# Mutations in a minibinder designed against MazF

The surface of the bacterial toxin MazF covered by this binder combined a hydrophobic patch, formed by the C-terminal helix and nearby strands, with a rim of aromatic and polar side chains. All structures and binding outcomes here were computed, and none was tested by experiment.

Target sequence: MYRQGDILLIPIPFSDLTSNKKRPVLVLSNDDYNSRTEDILVAAITSNLTAKDYIVMLTNHDLAEGTLKMDSCVRVDKIYTLSQSIVINKFGSVKKHIVEKVKEKLNELI

Starting binder sequence: MSAAERRRRRAKRELARDLPRLFPLNLEGQKDAAYALVKSMIRKAKDQSEAFQDFLRDQLAQVEYRMGLN

Predicted complex (target, then binder):
Amino acid sequence: MYRQGDILLIPIPFSDLTSNKKRPVLVLSNDDYNSRTEDILVAAITSNLTAKDYIVMLTNHDLAEGTLKMDSCVRVDKIYTLSQSIVINKFGSVKKHIVEKVKEKLNELI
Amino acid sequence: MSAAERRRRRAKRELARDLPRLFPLNLEGQKDAAYALVKSMIRKAKDQSEAFQDFLRDQLAQVEYRMGLN
């Protein structure tokens, strides 16, 4: 069972189907949904810090579990609804305030 | 403030209300309702930022993909 704030590894999402490549994502859906539905809501994570507007920075200080090899960001403009069954594994988790920052940044997108 | 600006701000408020409704529809597998909502949002978003319009187009593509798997 995956939880809000988990960092998961998935196959590359819809826009670039290169097989065997893995990408980290941040779980945004709450634990009640995650326990009841096959699908979860996630946002893409990238270490490409030249990314556009609408990002939330992630460093190791922001993690509750696990370790980042390099500073990364959550792409708030790249949100997916994905089956929990495609998840390769859990990599770690973020502190609660990161999920709240993502929600705030998503509102700024509008 | 011009009439056009008032219409744009009203649309922005409606879109801010619509977006959090879309995600539960997707999670609950309500594909037809999600499709209808995201199409409505795209129509309302014509005067919003290009970034938001691109975001909505990505959301539409995901809904369409899920509808075509069955």

The 70-residue binder met the target through its first and third helices. Each design added one mutation to the baseline, meaning the best design up to that point, and was compared with it.

## 1. G29R

Predicted affinity following G29R decreased sharply. The binder's loop glycine had made no stable target contact, and the arginine variant could not be placed reliably. Contacts did not explain this, although the loop may need glycine's backbone freedom.

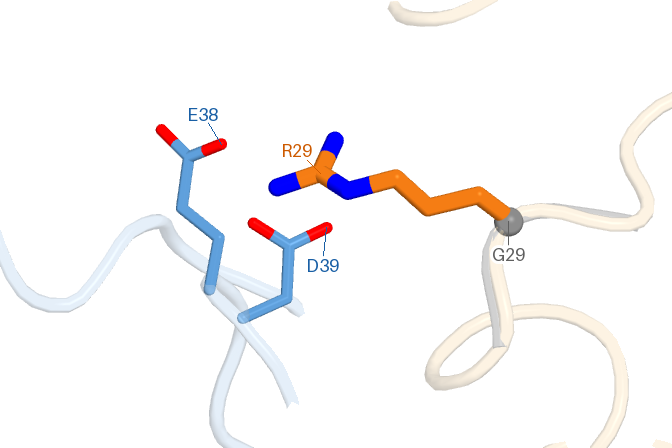
G29R overlaid on the baseline pose near E38 and D39, with the old side chain gray, the new one orange and target residues blue. Here and below, any dashes link polar atoms that lie close in one sampled model; the discussion ignores those that don't recur across predictions.

## 2. F55W

The F55W variant's modelled affinity was far below the baseline's. In helix 3, F55 had rested against target D77, I79, L106 and L109. Tryptophan gave no dependable complex, suggesting that this largely hydrophobic site could not accommodate a larger ring.

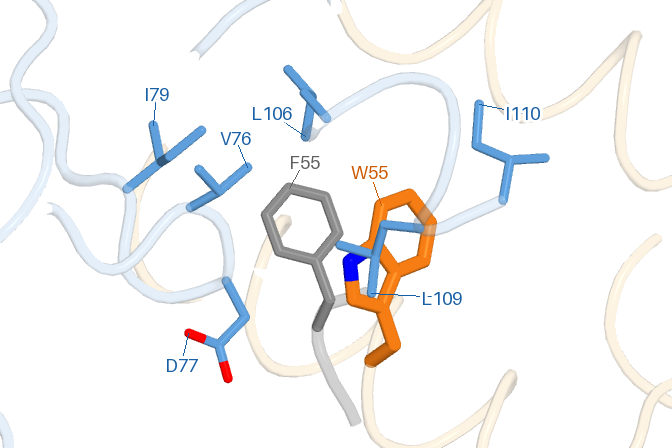
F55W overlaid on the baseline pose, among target D77, I79, L106 and L109.

## 3. R66L

On this prediction, R66L would make binding much weaker. R66, late in helix 3, had lain against target T81, whereas leucine left the binding mode uncertain. A long, charged side chain may suit this polar edge better than a branched hydrocarbon.

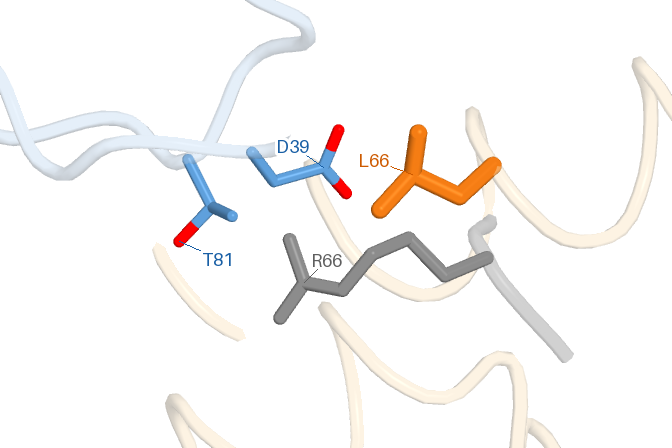
R66L beside target D39 and T81.

## 4. F55Q

Computed affinity fell steeply with F55Q. No credible arrangement replaced the ring's contacts with target D77, I79, L106 and L109. Glutamine is smaller and polar, so the site probably required hydrophobic surface as well as a suitable size.

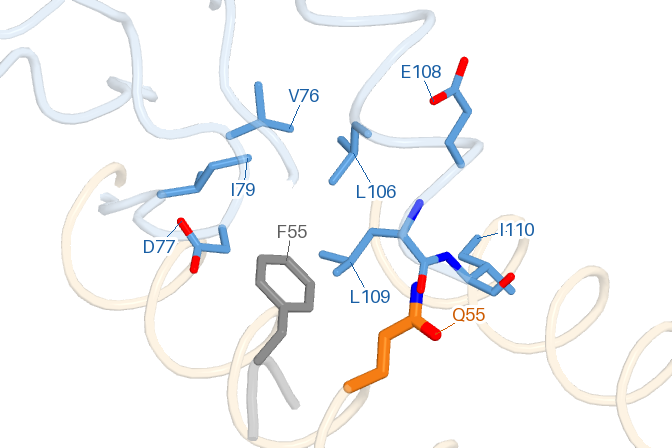
F55Q overlaid on the baseline pose, near target D77, I79, L106 and L109.

## 5. Q62H

The Q62H variant's predicted affinity was much lower. From helix 3, Q62 had contacted target F14 and Y80 and hydrogen-bonded to the backbone of I79 and T81. With histidine the complex was poorly defined, perhaps because a rigid ring could not reproduce the amide's bonding geometry.

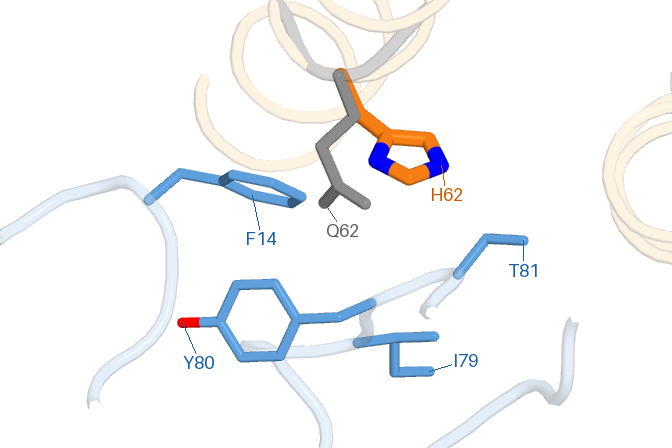
Q62H overlaid on the baseline pose, beside target F14, I79, Y80 and T81.

## 6. K46P

According to the model, K46P would strengthen binding, and this design became the baseline. Neither residue at this binder loop position made lasting contact with the target, so contacts offered no explanation. Proline may have stiffened the loop leading into helix 3.

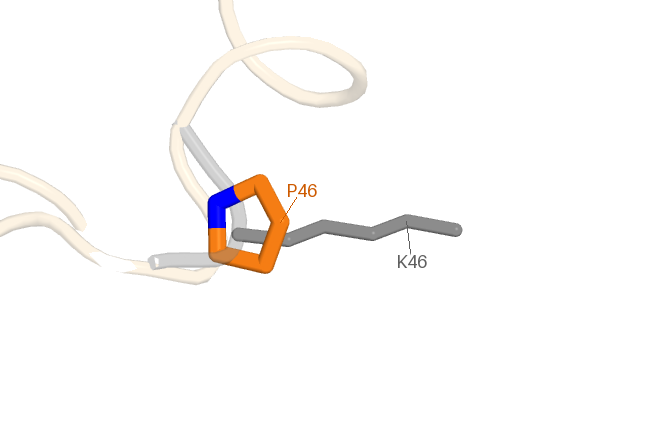
K46P, with no target residue close enough to be drawn.

## 7. A16S

Predicted affinity was roughly maintained following A16S, which was not carried forward. Alanine and serine in helix 1 both only grazed target I110, and so marginal a contact was apparently indifferent to an added hydroxyl.

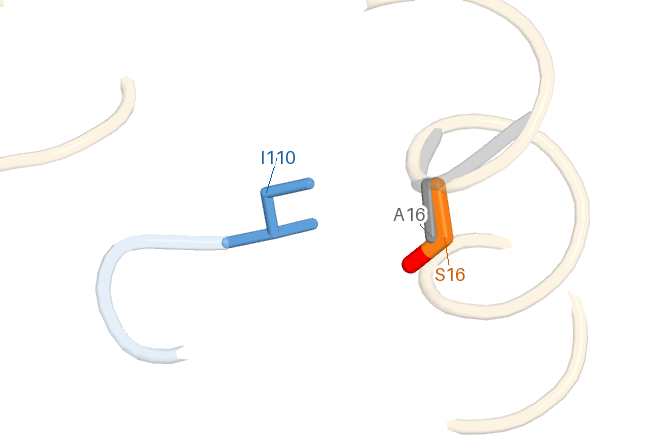
A16S beside target I110.

## 8. F52W

The F52W variant's computed affinity was markedly lower. F52, in helix 3, had covered L109 and I110 at the target's C-terminus. Tryptophan produced no trustworthy placement, possibly because its bulk prevented the helix from settling against these aliphatic residues.

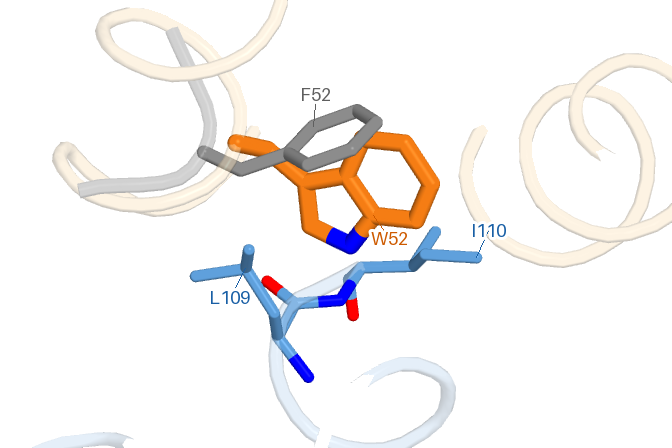
F52W overlaid on the baseline pose, against target L109 and I110.

## 9. F23L

On this prediction, F23L would weaken binding greatly. F23 had reached from helix 1 to target L41, I79 and L106, while the leucine variant found no convincing fit. Leucine is also hydrophobic, but probably lacked the reach and flat face needed to fill this space.

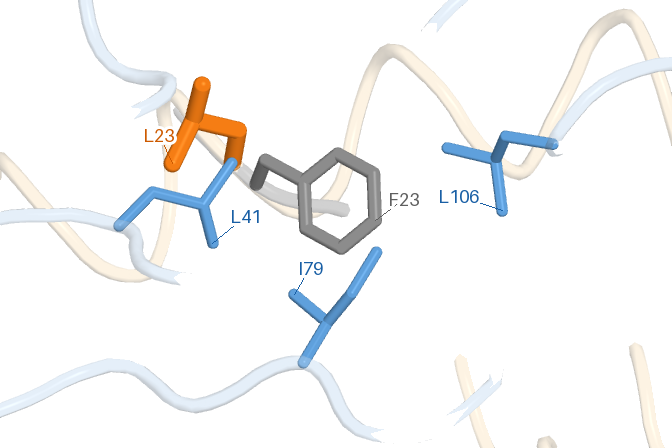
F23L overlaid on the baseline pose, facing target L41, I79 and L106.

## 10. F52Y

Modelled affinity dropped heavily following F52Y. The phenylalanine had sat against target L109 and I110, but the tyrosine variant's position was uncertain. Together with F52W, this suggested little tolerance for extra bulk or a polar group on the ring.

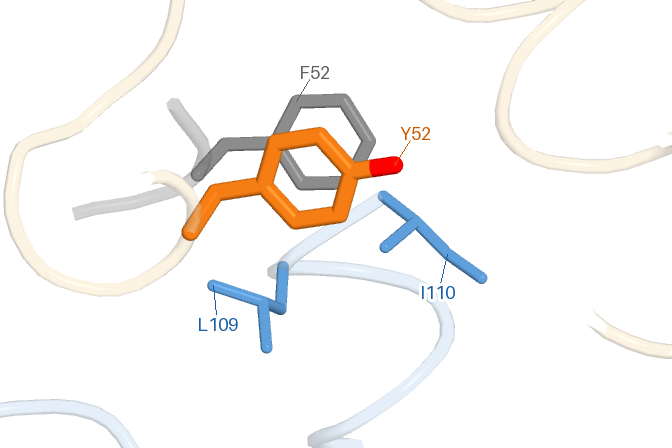
F52Y beside target L109 and I110.

## 11. F55Y

The F55Y variant's expected affinity was far lower. In this baseline F55 contacted target D77, I79 and L109, and tyrosine yielded no reliable complex. Its hydroxyl may have been crowded or buried without a partner, consistent with the size and polarity limits inferred from F55W and F55Q.

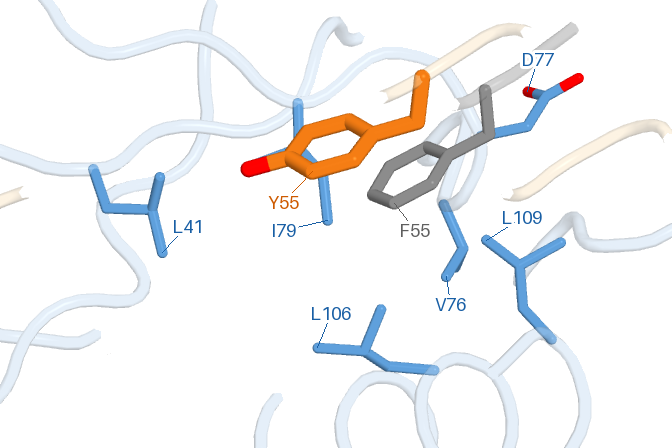
F55Y among target L41, V76, D77, I79, L106 and L109.

## 12. E28S

In the model, E28S made binding much weaker. E28, at the end of helix 1, had leaned on target Y33 and hydrogen-bonded to it. Serine, presumably too short, kept no regular target contact. A salt bridge between binder D58 and target K78 also disappeared, suggesting effects beyond the mutated site.

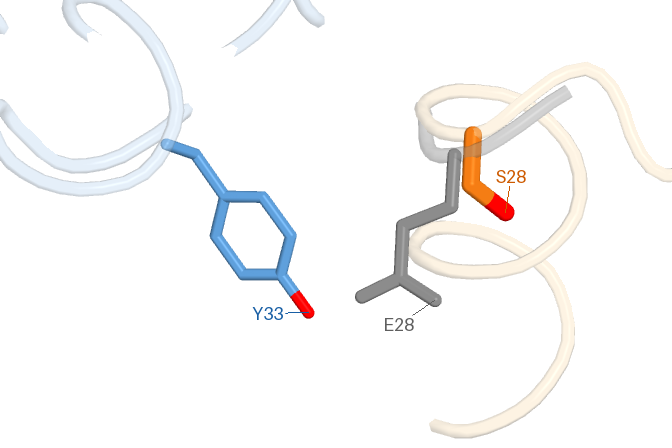
E28S beside target Y33.

## 13. A51Y

Predicted affinity decreased greatly with A51Y. The methyl group of A51, in helix 3, had nestled against target Y54. Tyrosine left the docking unresolved, most likely because the helix approached too closely to admit a ring.

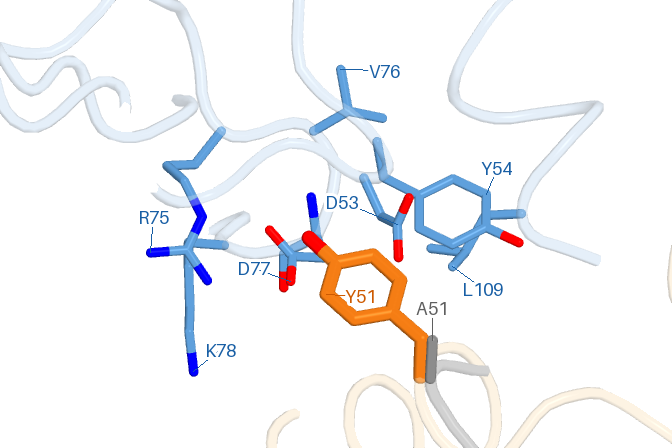
A51Y overlaid on the baseline pose, near target Y54, R75, D77 and K78.

## 14. L27F

The L27F variant's modelled affinity was substantially lower. L27, in helix 1, had fitted against target Y33, D39 and I40. Phenylalanine gave no well-defined complex despite being hydrophobic, which pointed to a constraint on size or shape.

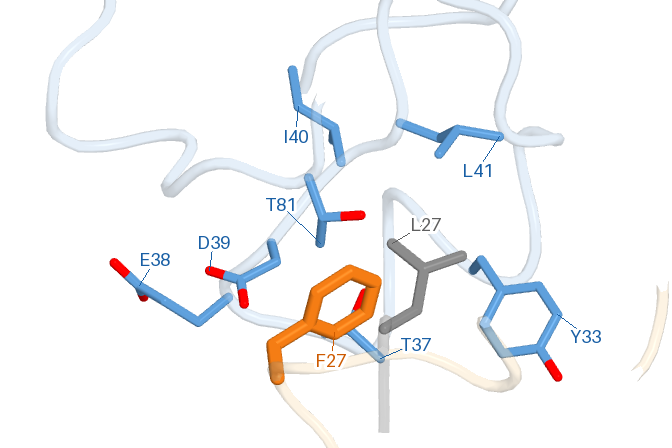
L27F overlaid on the baseline pose, near target Y33, D39 and I40.

## 15. P24A

On this prediction, P24A would make binding stronger, and it joined K46P in the baseline. Both proline and alanine merely brushed target Y33, but binder K12 gained a hydrogen bond to the backbone of target N107. Removing proline may have let helix 1 adopt a more regular shape and seat differently.

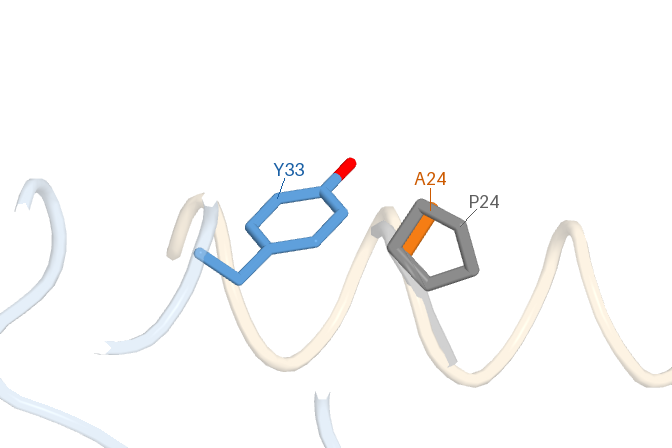
P24A beside target Y33.

## 16. L27E

Computed affinity following L27E fell sharply. Leucine's contacts with target Y33, D39 and I40 gave way to an uncertain binding mode. A carboxylate would sacrifice hydrophobic contact and could repel D39. Taken with L27F, this implied a site suited to a medium-sized nonpolar residue.

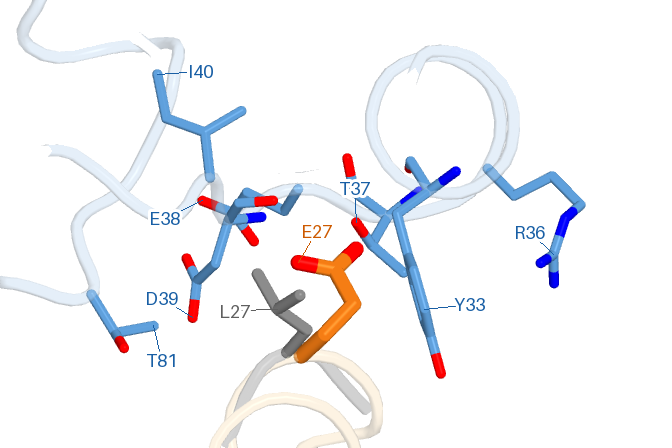
L27E overlaid on the baseline pose, near target Y33, E38, D39 and I40.

## 17. L19Q

The L19Q variant's predicted affinity was much lower. L19, in helix 1, had pressed against target L106 and I110, and the glutamine variant could not be positioned with confidence. Burying an amide against these hydrocarbons was probably costly.

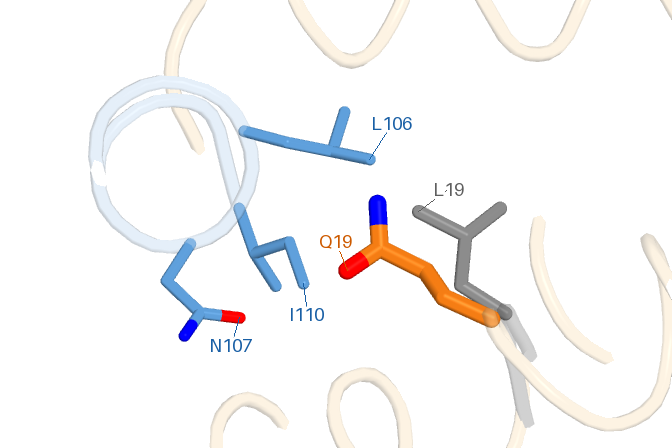
L19Q overlaid on the baseline pose, near target L106, N107 and I110.

## The resulting design and the target's preferences

The best design carried K46P and P24A. Its interface was modelled with confidence, and its predicted binding was far better than that of the starting binder.

Final binder sequence: MSAAERRRRRAKRELARDLPRLFALNLEGQKDAAYALVKSMIRKAPDQSEAFQDFLRDQLAQVEYRMGLN

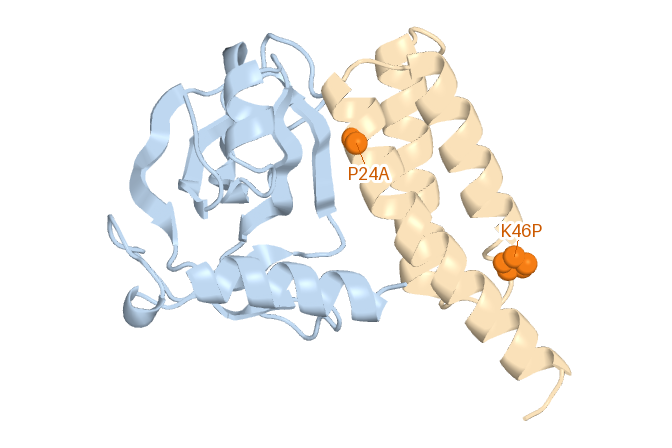
The final complex, with the target pale blue, the binder pale orange and the mutated side chains P46 and A24 as orange spheres.

The predictions favored a closely fitted hydrophobic centre. Binder L19, F23, F52 and F55 together covered target L41, I79, L106, L109 and I110. Phenylalanine was preferred to every alternative tried at 23, 52 and 55, and leucine to glutamine at 19. On the flanks, the models favored leucine at 27, against target Y33, D39 and I40, and a small residue at 51, against target Y54.

Favored polar side chains were those able to reach their partners: binder E28 to target Y33, and Q62 to the backbone of I79 and T81. Binder Q59 and K12 also hydrogen-bonded to target backbone, though neither was mutated. Glycine at 29 and arginine at 66 were preferred to the replacements tried, although neither held a steady contact in the final complex.

The predictions argued against enlarging, shrinking or adding polarity to the fitted hydrophobic residues, even by conservative substitution. They favored instead changes that probably acted through the binder's backbone, with proline in the loop at 46 and alanine in the helix at 24.